The target is a flavodoxin domain-containing protein from Hyphomicrobiales.

Target sequence: MNILVIFATTEGHTAKIAKFVVAELKELGHTASSQDADAYLGGQDPADFDAVILAGSVHANRHQEMLGAFIAAHRKTIDAKKSLLLSVSLSAAFEKTLAEAEGYVKDFCEELDWRPDDYLLVSGAIKHDSYGYYEEMILQDQVLPGRPVQEPDQDQELTNWEALKKSIADFAGKAG

Starting binder sequence: NRRARLNNIAMLYIAIQILLLVRAYVWDGLPYEEFMAIYEAFMARYKDPELRRRGEKVLEKALEEERRRYRRRNR

Computed backbone of the complex, before any changes:
């Protein structure tokens, strides 16, 4: 298959996930490329691809707005293609918060009146360089309870790359 | 209504791209004929006539505003 990965990121981690997905698809024998949802003049056209993977980070309980805008603008084309949503959030990393991660996907799809063929909850990263003092306090108080103590200003990657690799292989093989 | 709301979300994406293209034309010296060819190629992606019509309105307003800003800065 020829696969387009559209990503929308707040802190850069979703772009890293998109690059990993492209590399895995190529290793599986597909052609693939990634681009930011706000690429100049729309970048590559989804109409030229067999399948679309849409990856968005969640911040303040909402997926990155430009991903939604991209989907809404290209809606008829995306509906005619096989599609996978990668919902990237900190809530996806913990059993206690999985219901919240599911809720973000539900809210996103309801807002757009759109449903991907499938979706994955992907755990994100903690990017301390991107946070102010207030965000750090919320992060330590509300998100990290029960985790091992880490240095407060070190980034922490929570993404399960092996699980993502398997899920991408399943999508590409069964979609294919 | 739902269709109008969804078109507003789509226009968020489309309008940003039109504005960036208009800025390239007005500020960065993109020739008019290339600018219009790029605009038409970009808008050809969108089959909904409402999005195309609204794109034309965005184009007109962006040209008017960016030309006004260009004249102010260069006087």
């Amino acid at each position: 298959m020829n696969i387009l990965v559209i990503f929308a990121t707040t802190e850069g981690h979703t772009a890293k996930i998109a690059k990993f997905v492209v590399a895995e698809l190529k290793e599986l024998g597909h052609t693939a490329s990634s681009q930011d949802a706000d690429a100049y003049l729309g970048g590559q056209d989804p109409a030229d691809f067999d399948a679309v993977i849409l990856a968005g980070s969640v911040h303040a309980n909402r997926h990155q707005e430009m991903l939604g805008a991209f989907i809404a603008a290209h809606r008829k084309t995306i509906d005619a293609k096989k599609s996978l949503l990668l919902s990237v959030s900190l809530s996806a990393a913990f059993e206690k918060t999985l219901a919240e991660a599911e809720g973000y996907v539900k809210d996103f799809c309801e807002e757009l009146d759109w449903r991907p063929d499938d979706y994955l909850l992907v755990s994100g990263a903690i990017k301390h360089d991107s946070y102010g003092y207030y965000e750090e306090m919320i992060l330590q108080d509300q998100v990290l309870p029960g985790r091992p103590v880490q240095e407060p200003d070190q980034d922490q990657e929570l993404t399960n790359w092996e699980a993502l690799k398997k899920s991408i292989a399943d999508f590409a093989g069964k979609a294919g | 209504n739902r269709r109008a709301r969804l078109n507003n979300i789509a226009m968020l994406y489309i309008a940003i791209q039109i504005l960036l293209l208009v800025r390239a034309y007005v500020w960065d010296g993109l020739p008019y004929e290339e600018f219009m060819a790029i605009y038409e190629a970009f808008m050809a992606r969108y089959k909904d006539p409402e999005l195309r019509r609204r794109g034309e309105k965005v184009l007109e307003k962006a040209l008017e505003e960016e030309r006004r800003r260009y004249r102010r800065r260069n006087r």

Nothing here was measured: every structure and every effect on binding comes from a structure prediction model.

## Candidate 1: Leu12→Ile

Leu12, on the binder's first helix, rests against the target's Glu65 and Ala69. The predicted effect of Leu12→Ile on binding is neutral, so the starting design stays. Ile12 makes no lasting contact, while binder Arg45 gains a hydrogen bond to the backbone of target Leu41. Leucine's packing here seems dispensable.

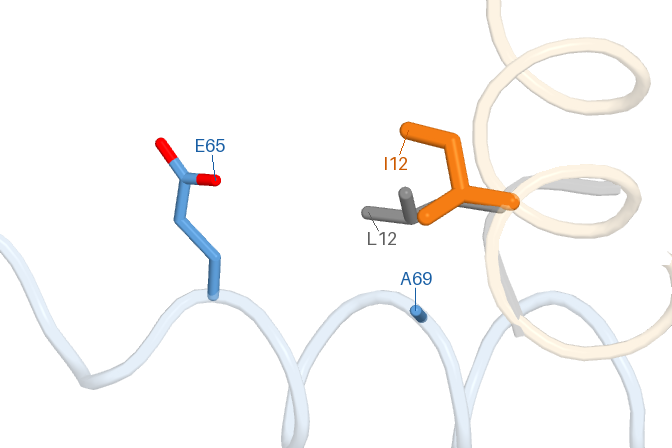
Leu12→Ile beside target Glu65 and Ala69, with the old side chain in gray, the new one in orange and target residues in blue. In every panel, a dashed line is a polar contact in that particular model; the description keeps to bonds found in a majority of the models.

## Candidate 2: Leu20→Gly + Arg68→Ala

Binder Leu20 lies against target Tyr40, while Arg68, on the third helix, has no steady partner on the target. The pair is predicted to make the binder more potent, and both substitutions are carried forward.

Gly20 only grazes target Tyr40 and Leu41, and Ala68 makes no lasting contact. Binder Gln17 shifts its hydrogen bond from the backbone of target Leu41 to that of Ala39, and Leu12 reaches target Met66. Removing bulk may let the helix settle differently, though neither substitution is tested alone.

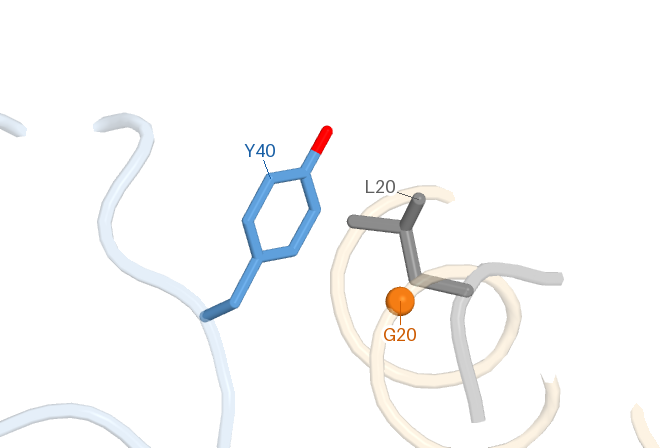
Leu20→Gly beside target Tyr40.

## Candidate 3: Arg2→His + Ala10→Phe

Binder Arg2 forms a salt bridge with target Asp113, and Ala10 sits against target Ala72 and Ala73. This variant is predicted to perform far worse than the best design so far, and the model cannot place it reliably. Histidine is mostly uncharged, and a phenyl ring probably cannot fit where a methyl group meets the target helix. Either could contribute.

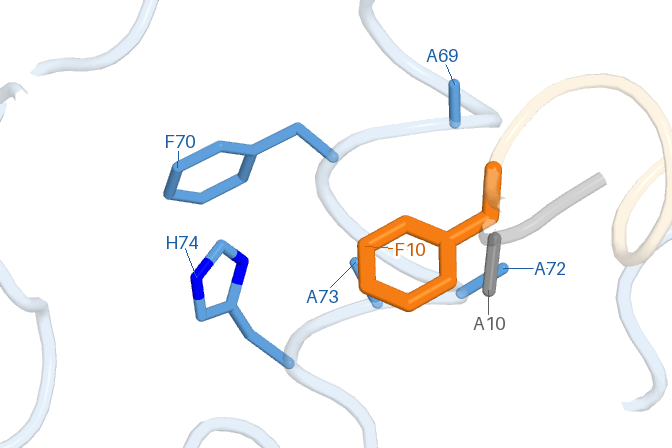
Ala10→Phe laid onto the earlier design's pose, near target Ala72 and Ala73.

## Candidate 4: Tyr13→Phe + Gln17→Val + Arg45→Asp

Binder Tyr13 lies across target Met66, Ala69, Phe70, Ala73 and His74, and Gln17 bonds to the backbone of target Ala39. Binder Arg45, on the second helix, pairs with target Asp45 and hydrogen-bonds to His74 and the backbone of Gly42 and Gly43.

The binder carrying all three substitutions falls far below the best design so far in predicted binding, with no dependable pose. It gives up a hydroxyl and an amide, and puts a negative charge opposite target Asp45; their separate costs are unknown.

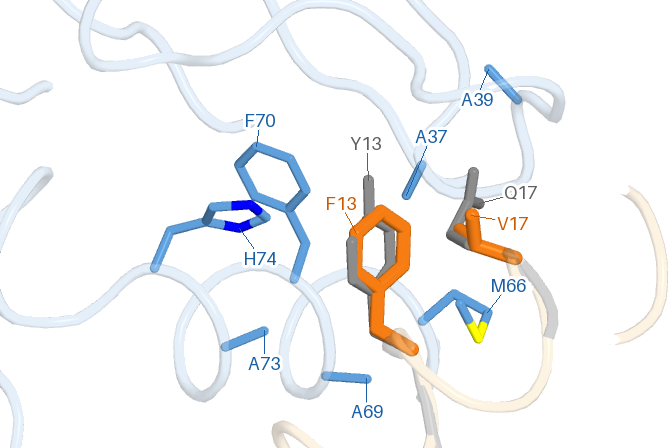
Tyr13→Phe and Gln17→Val laid onto the earlier design's pose, near target Ala39, Met66, Phe70 and His74.

## Candidate 5: Arg2→Tyr

This substitution replaces the binder's salt-bridge partner for target Asp113. Where it is made, predicted affinity slips. Tyr2 finds no stable contact, which suggests that this end of the helix benefits from a positive charge.

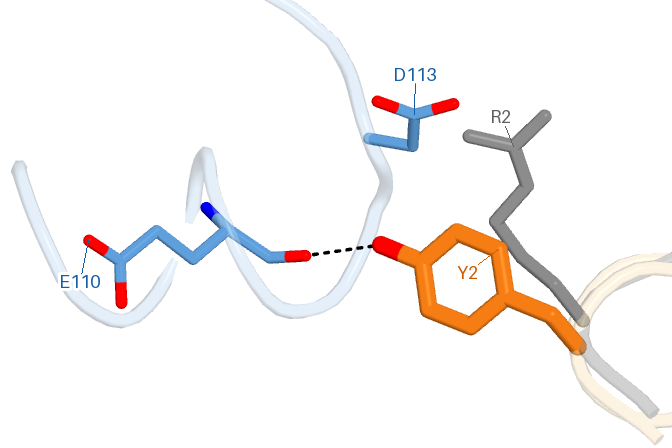
Arg2→Tyr near target Glu110 and Asp113.

## Candidate 6: Leu12→Phe + Tyr13→Arg

Binder Leu12 touches target Glu65, Met66 and Ala69, beside Tyr13's patch running from Met66 to His74. The predicted effect of this pair is strongly negative, and no trustworthy complex emerges. Arginine probably suits that largely nonpolar patch poorly, and phenylalanine may add crowding.

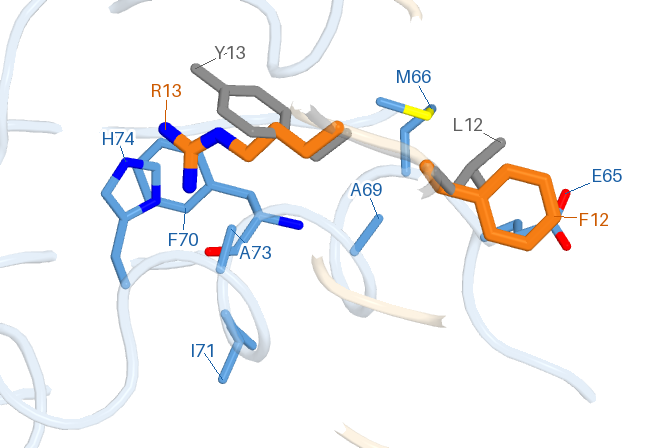
Leu12→Phe and Tyr13→Arg laid onto the earlier design's pose, along the target helix from Glu65 to His74.

## Candidate 7: Tyr32→Glu + Ile38→Arg + Arg45→Gln

All three sit on the binder's second helix. Tyr32 has no steady target contact, Ile38 brushes target Leu41, and Arg45 holds target Gly42, Gly43, Asp45 and His74. The substitutions leave the binder about equally potent in the prediction and are not kept.

Glu32 stays out of the interface, Arg38 skims target Tyr40, and Gln45 retains only the bond to His74. Binder Leu12 and Tyr46 also lose contacts. The contacts do not explain why these losses cost so little.

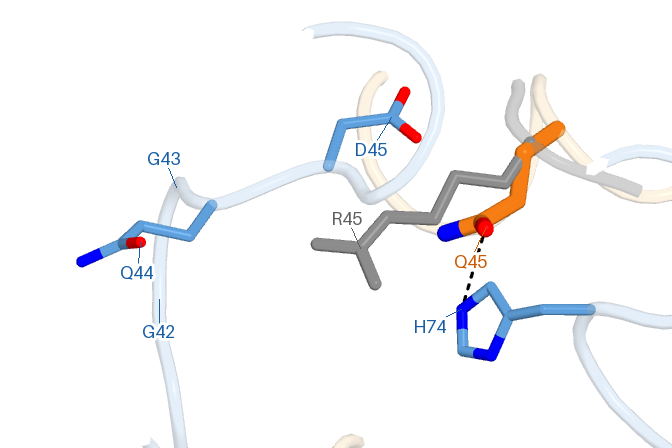
Arg45→Gln near target Gly42, Gly43, Asp45 and His74.

## Candidate 8: Leu12→Trp + Leu21→Arg

Binder Leu12 meets target Glu65, Met66 and Ala69, while Leu21 makes a hydrophobic contact with target Leu41. The variant is predicted to perform far worse than the best design so far, and its placement is uncertain. Tryptophan may be too bulky, arginine may be a poor neighbor for Leu41, or both.

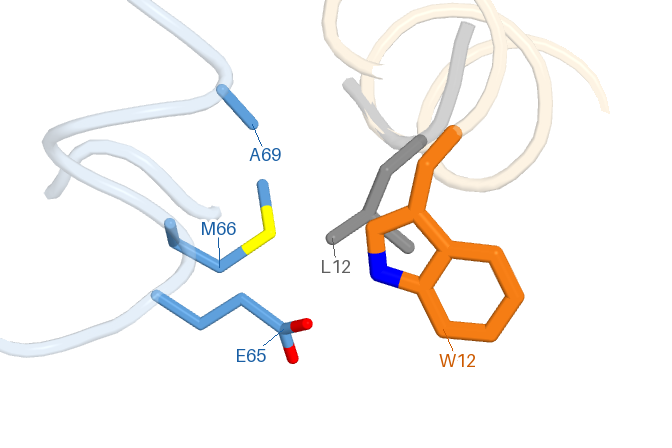
Leu12→Trp laid onto the earlier design's pose, beside target Glu65, Met66 and Ala69.

## Candidate 9: Ala10→Met

Binder Ala10, nestled against target Ala72 and Ala73, now changes alone. With methionine there, the binder greatly underperforms the best design so far in predicted binding and has no reliable pose. Even a flexible, nonpolar side chain fails, so the likely problem is size: the helices approach too closely to admit it.

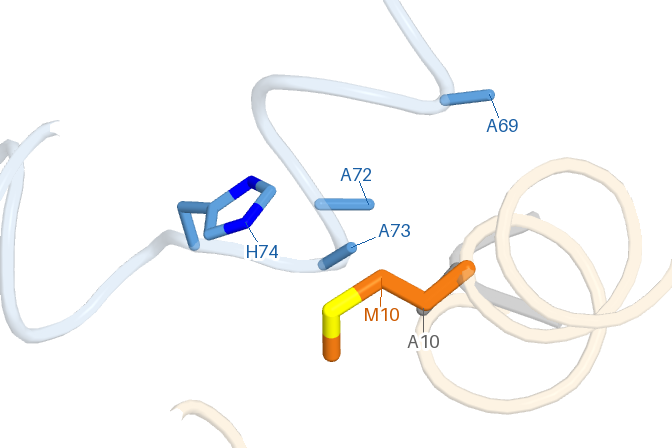
Ala10→Met laid onto the earlier design's pose, near target Ala72 and Ala73.

## Candidate 10: Ile16→His

Binder Ile16 leans on target Met66. With histidine in its place, predicted affinity climbs, and this becomes the best design so far.

His16 keeps the Met66 contact, lies against target Asp38, and hydrogen-bonds to both its side chain and its backbone. A ring that can pack and form hydrogen bonds seems well suited to this boundary between nonpolar and polar surface. The gain comes despite binder Leu12 losing target Met66 and Ala69, and Arg45 losing Gly42.

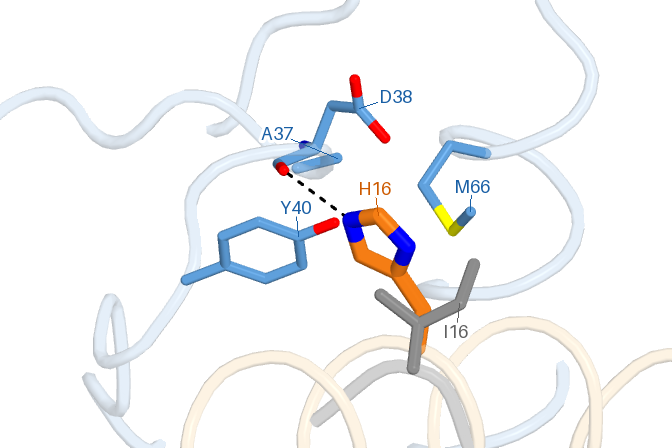
Ile16→His near target Asp38, Tyr40 and Met66.

## Candidate 11: Asn1→Ser + Arg2→Lys + Leu12→Ile

Binder Asn1 has no steady target contact, and Leu12 now touches only target Glu65. Arg2 pairs with target Asp113 but also lies near a like charge, Arg75. The predicted effect of the three substitutions is positive, and all are carried forward.

Ser1 remains free, Lys2 preserves the salt bridge, and Ile12 contacts target Glu65, Met66 and Ala69. Binder Ile14 and Tyr46 gain packing against target Ala73 and His74, respectively. Leu12→Ile was neutral in candidate 1, so either its value depends on the surrounding sequence or the other substitutions supply the gain.

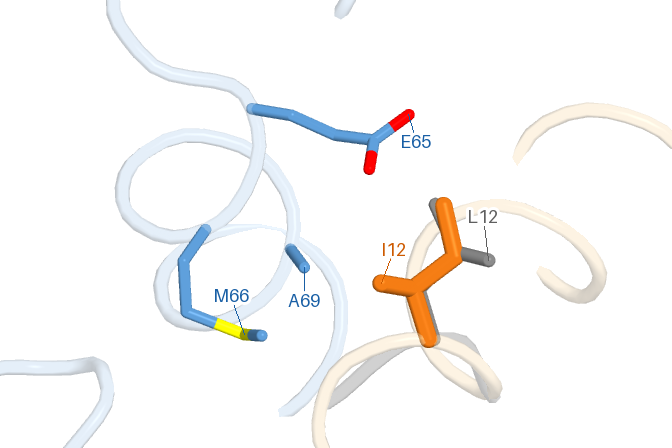
Leu12→Ile beside target Glu65, Met66 and Ala69.

## Candidate 12: Leu6→Met + Ala10→Arg + Leu21→Met

Binder Leu6 touches target Leu112, Ala10 touches Ala72 and Ala73, and Leu21 touches Leu41. These substitutions are predicted to render the binder far less potent than the best design so far.

Met6 keeps its partner, Met21 moves to target Tyr40, and Arg10 bonds to the backbone of Ala72 but loses Ala73. Binder Ile14 also loses Ala73, and His16 loses Tyr40 and its bond to the Asp38 side chain. Given candidate 9, bulk at position 10 is the leading suspect.

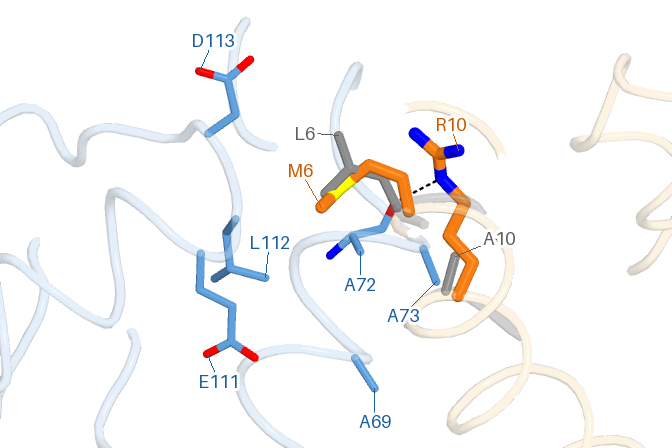
Ala10→Arg and Leu6→Met near target Ala72, Ala73 and Leu112.

## Candidate 13: Lys47→Leu

Lys47 sits in a binder loop without a lasting target contact. The variant is predicted to perform on par with the best design so far and is not kept. Leu47 is equally uninvolved. Binder His16 loses its bond to the side chain of target Asp38, so that bond alone may not explain histidine's benefit.

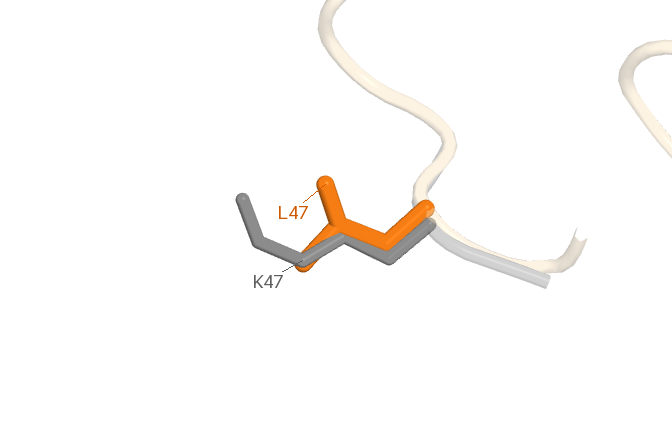
Lys47→Leu, with no target residue close enough to draw.

## Candidate 14: Arg45→Gln + Lys47→Leu

The same loop substitution now accompanies a change to binder Arg45, which pairs with target Asp45 and bonds to His74 and the Gly43 backbone. This binder underperforms the best design so far in predicted binding.

Gln45 still touches Asp45 and bonds to His74, but the salt bridge and backbone bond disappear. Binder His16 and Arg23 also lose target Tyr40. Since Lys47→Leu alone is neutral, Arg45→Gln is the likely cause, although candidate 7 tolerates it in a different setting.

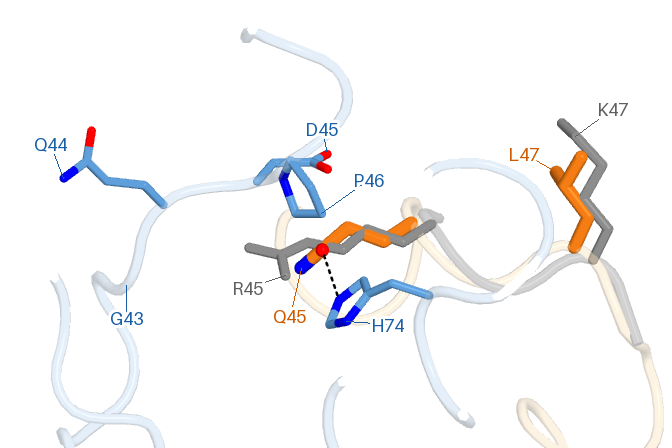
Arg45→Gln and Lys47→Leu, with target Gly43, Asp45 and His74.

## Candidate 15: Val58→Ala

Val58, on the binder's third helix, has no steady target contact. With alanine there, predicted affinity is preserved, and the best design so far stays. Ala58 does not engage the target either, which probably explains the indifference.

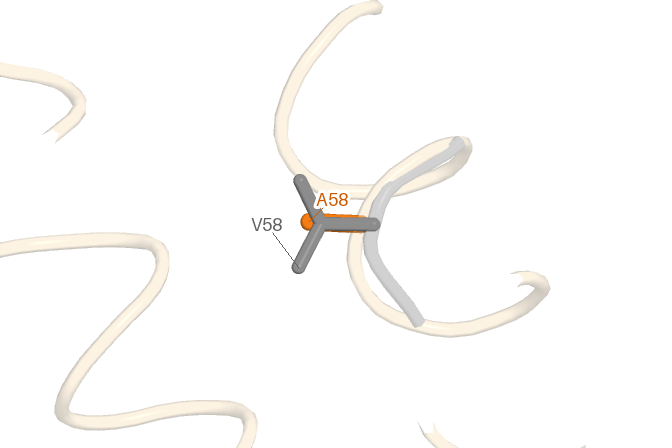
Val58→Ala, with no target residue close enough to draw.

## Candidate 16: Arg5→Gln + Tyr13→Glu + Gly20→Ala

Binder Arg5 bonds to the backbone of target Glu111, Tyr13 covers the patch around Phe70, and Gly20 lightly touches Tyr40. The predicted effect is strongly negative, leaving no credible pose. Trading an aromatic ring for a negative charge on a largely nonpolar surface is a plausible cause, but the other substitutions may contribute.

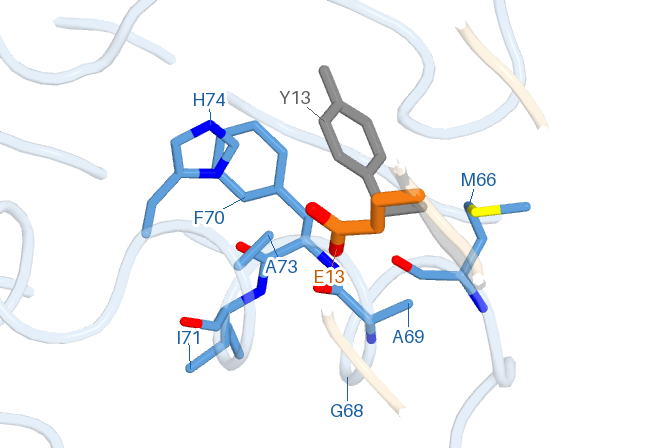
Tyr13→Glu laid onto the earlier design's pose, near target Met66, Ala69, Phe70, Ala73 and His74.

## Candidate 17: Lys2→Arg + Arg45→Gln

Binder Lys2 and Arg45 form salt bridges with target Asp113 and Asp45, respectively. The pair is predicted to make the binder less potent than the best design so far. Arg2 maintains its bridge, whereas Gln45 again loses the charge pairing and the bond to target Gly43. This echoes candidate 14, though reverting position 2 may also matter.

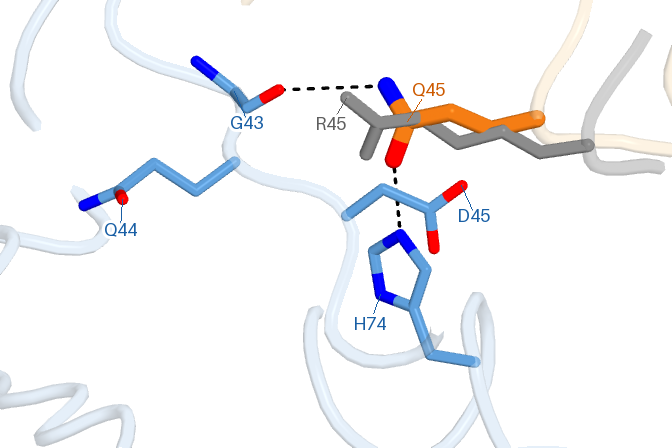
Arg45→Gln near target Gly43, Asp45 and His74.

## What this target wants

The best design overall is candidate 11, carrying Asn1→Ser, Arg2→Lys, Leu12→Ile, Ile16→His, Leu20→Gly and Arg68→Ala. It is predicted to bind far better than the starting design, with a confidently modelled interface.

Final binder sequence: SKRARLNNIAMIYIAHQILGLVRAYVWDGLPYEEFMAIYEAFMARYKDPELRRRGEKVLEKALEEERARYRRRNR

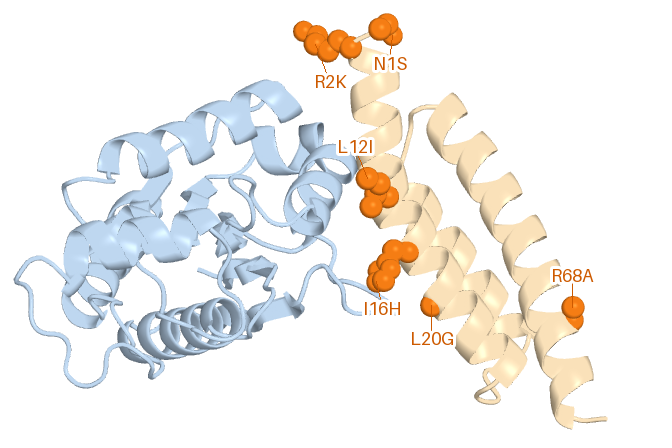
The final complex, with the target in pale blue, the binder in pale orange and side chains that differ from the start as orange spheres.

The predictions favor a binder whose first helix fits closely against the target's Glu65–His74 helix. That means tiny Ala10 opposite Ala72 and Ala73, aromatic Tyr13 over the patch around Phe70, and medium aliphatic side chains at positions 6, 9, 12 and 14. Toward the target's Asp38–Leu41 loop, they favor His16 and Gln17 for hydrogen bonds, Leu21 for packing, and possibly minimal bulk at position 20. Positive charges at binder positions 2 and 45 meet target Asp113 and Asp45, with Tyr46 adding contact at His74.

The clearest things to avoid are enlarging position 10 and removing the charge at position 2, followed by neutralizing Arg45. Replacing Tyr13 or placing an aromatic at position 12 also looks risky, although those changes appear only in combinations. Substitutions at binder positions 47 and 58, outside the interface, make little predicted difference.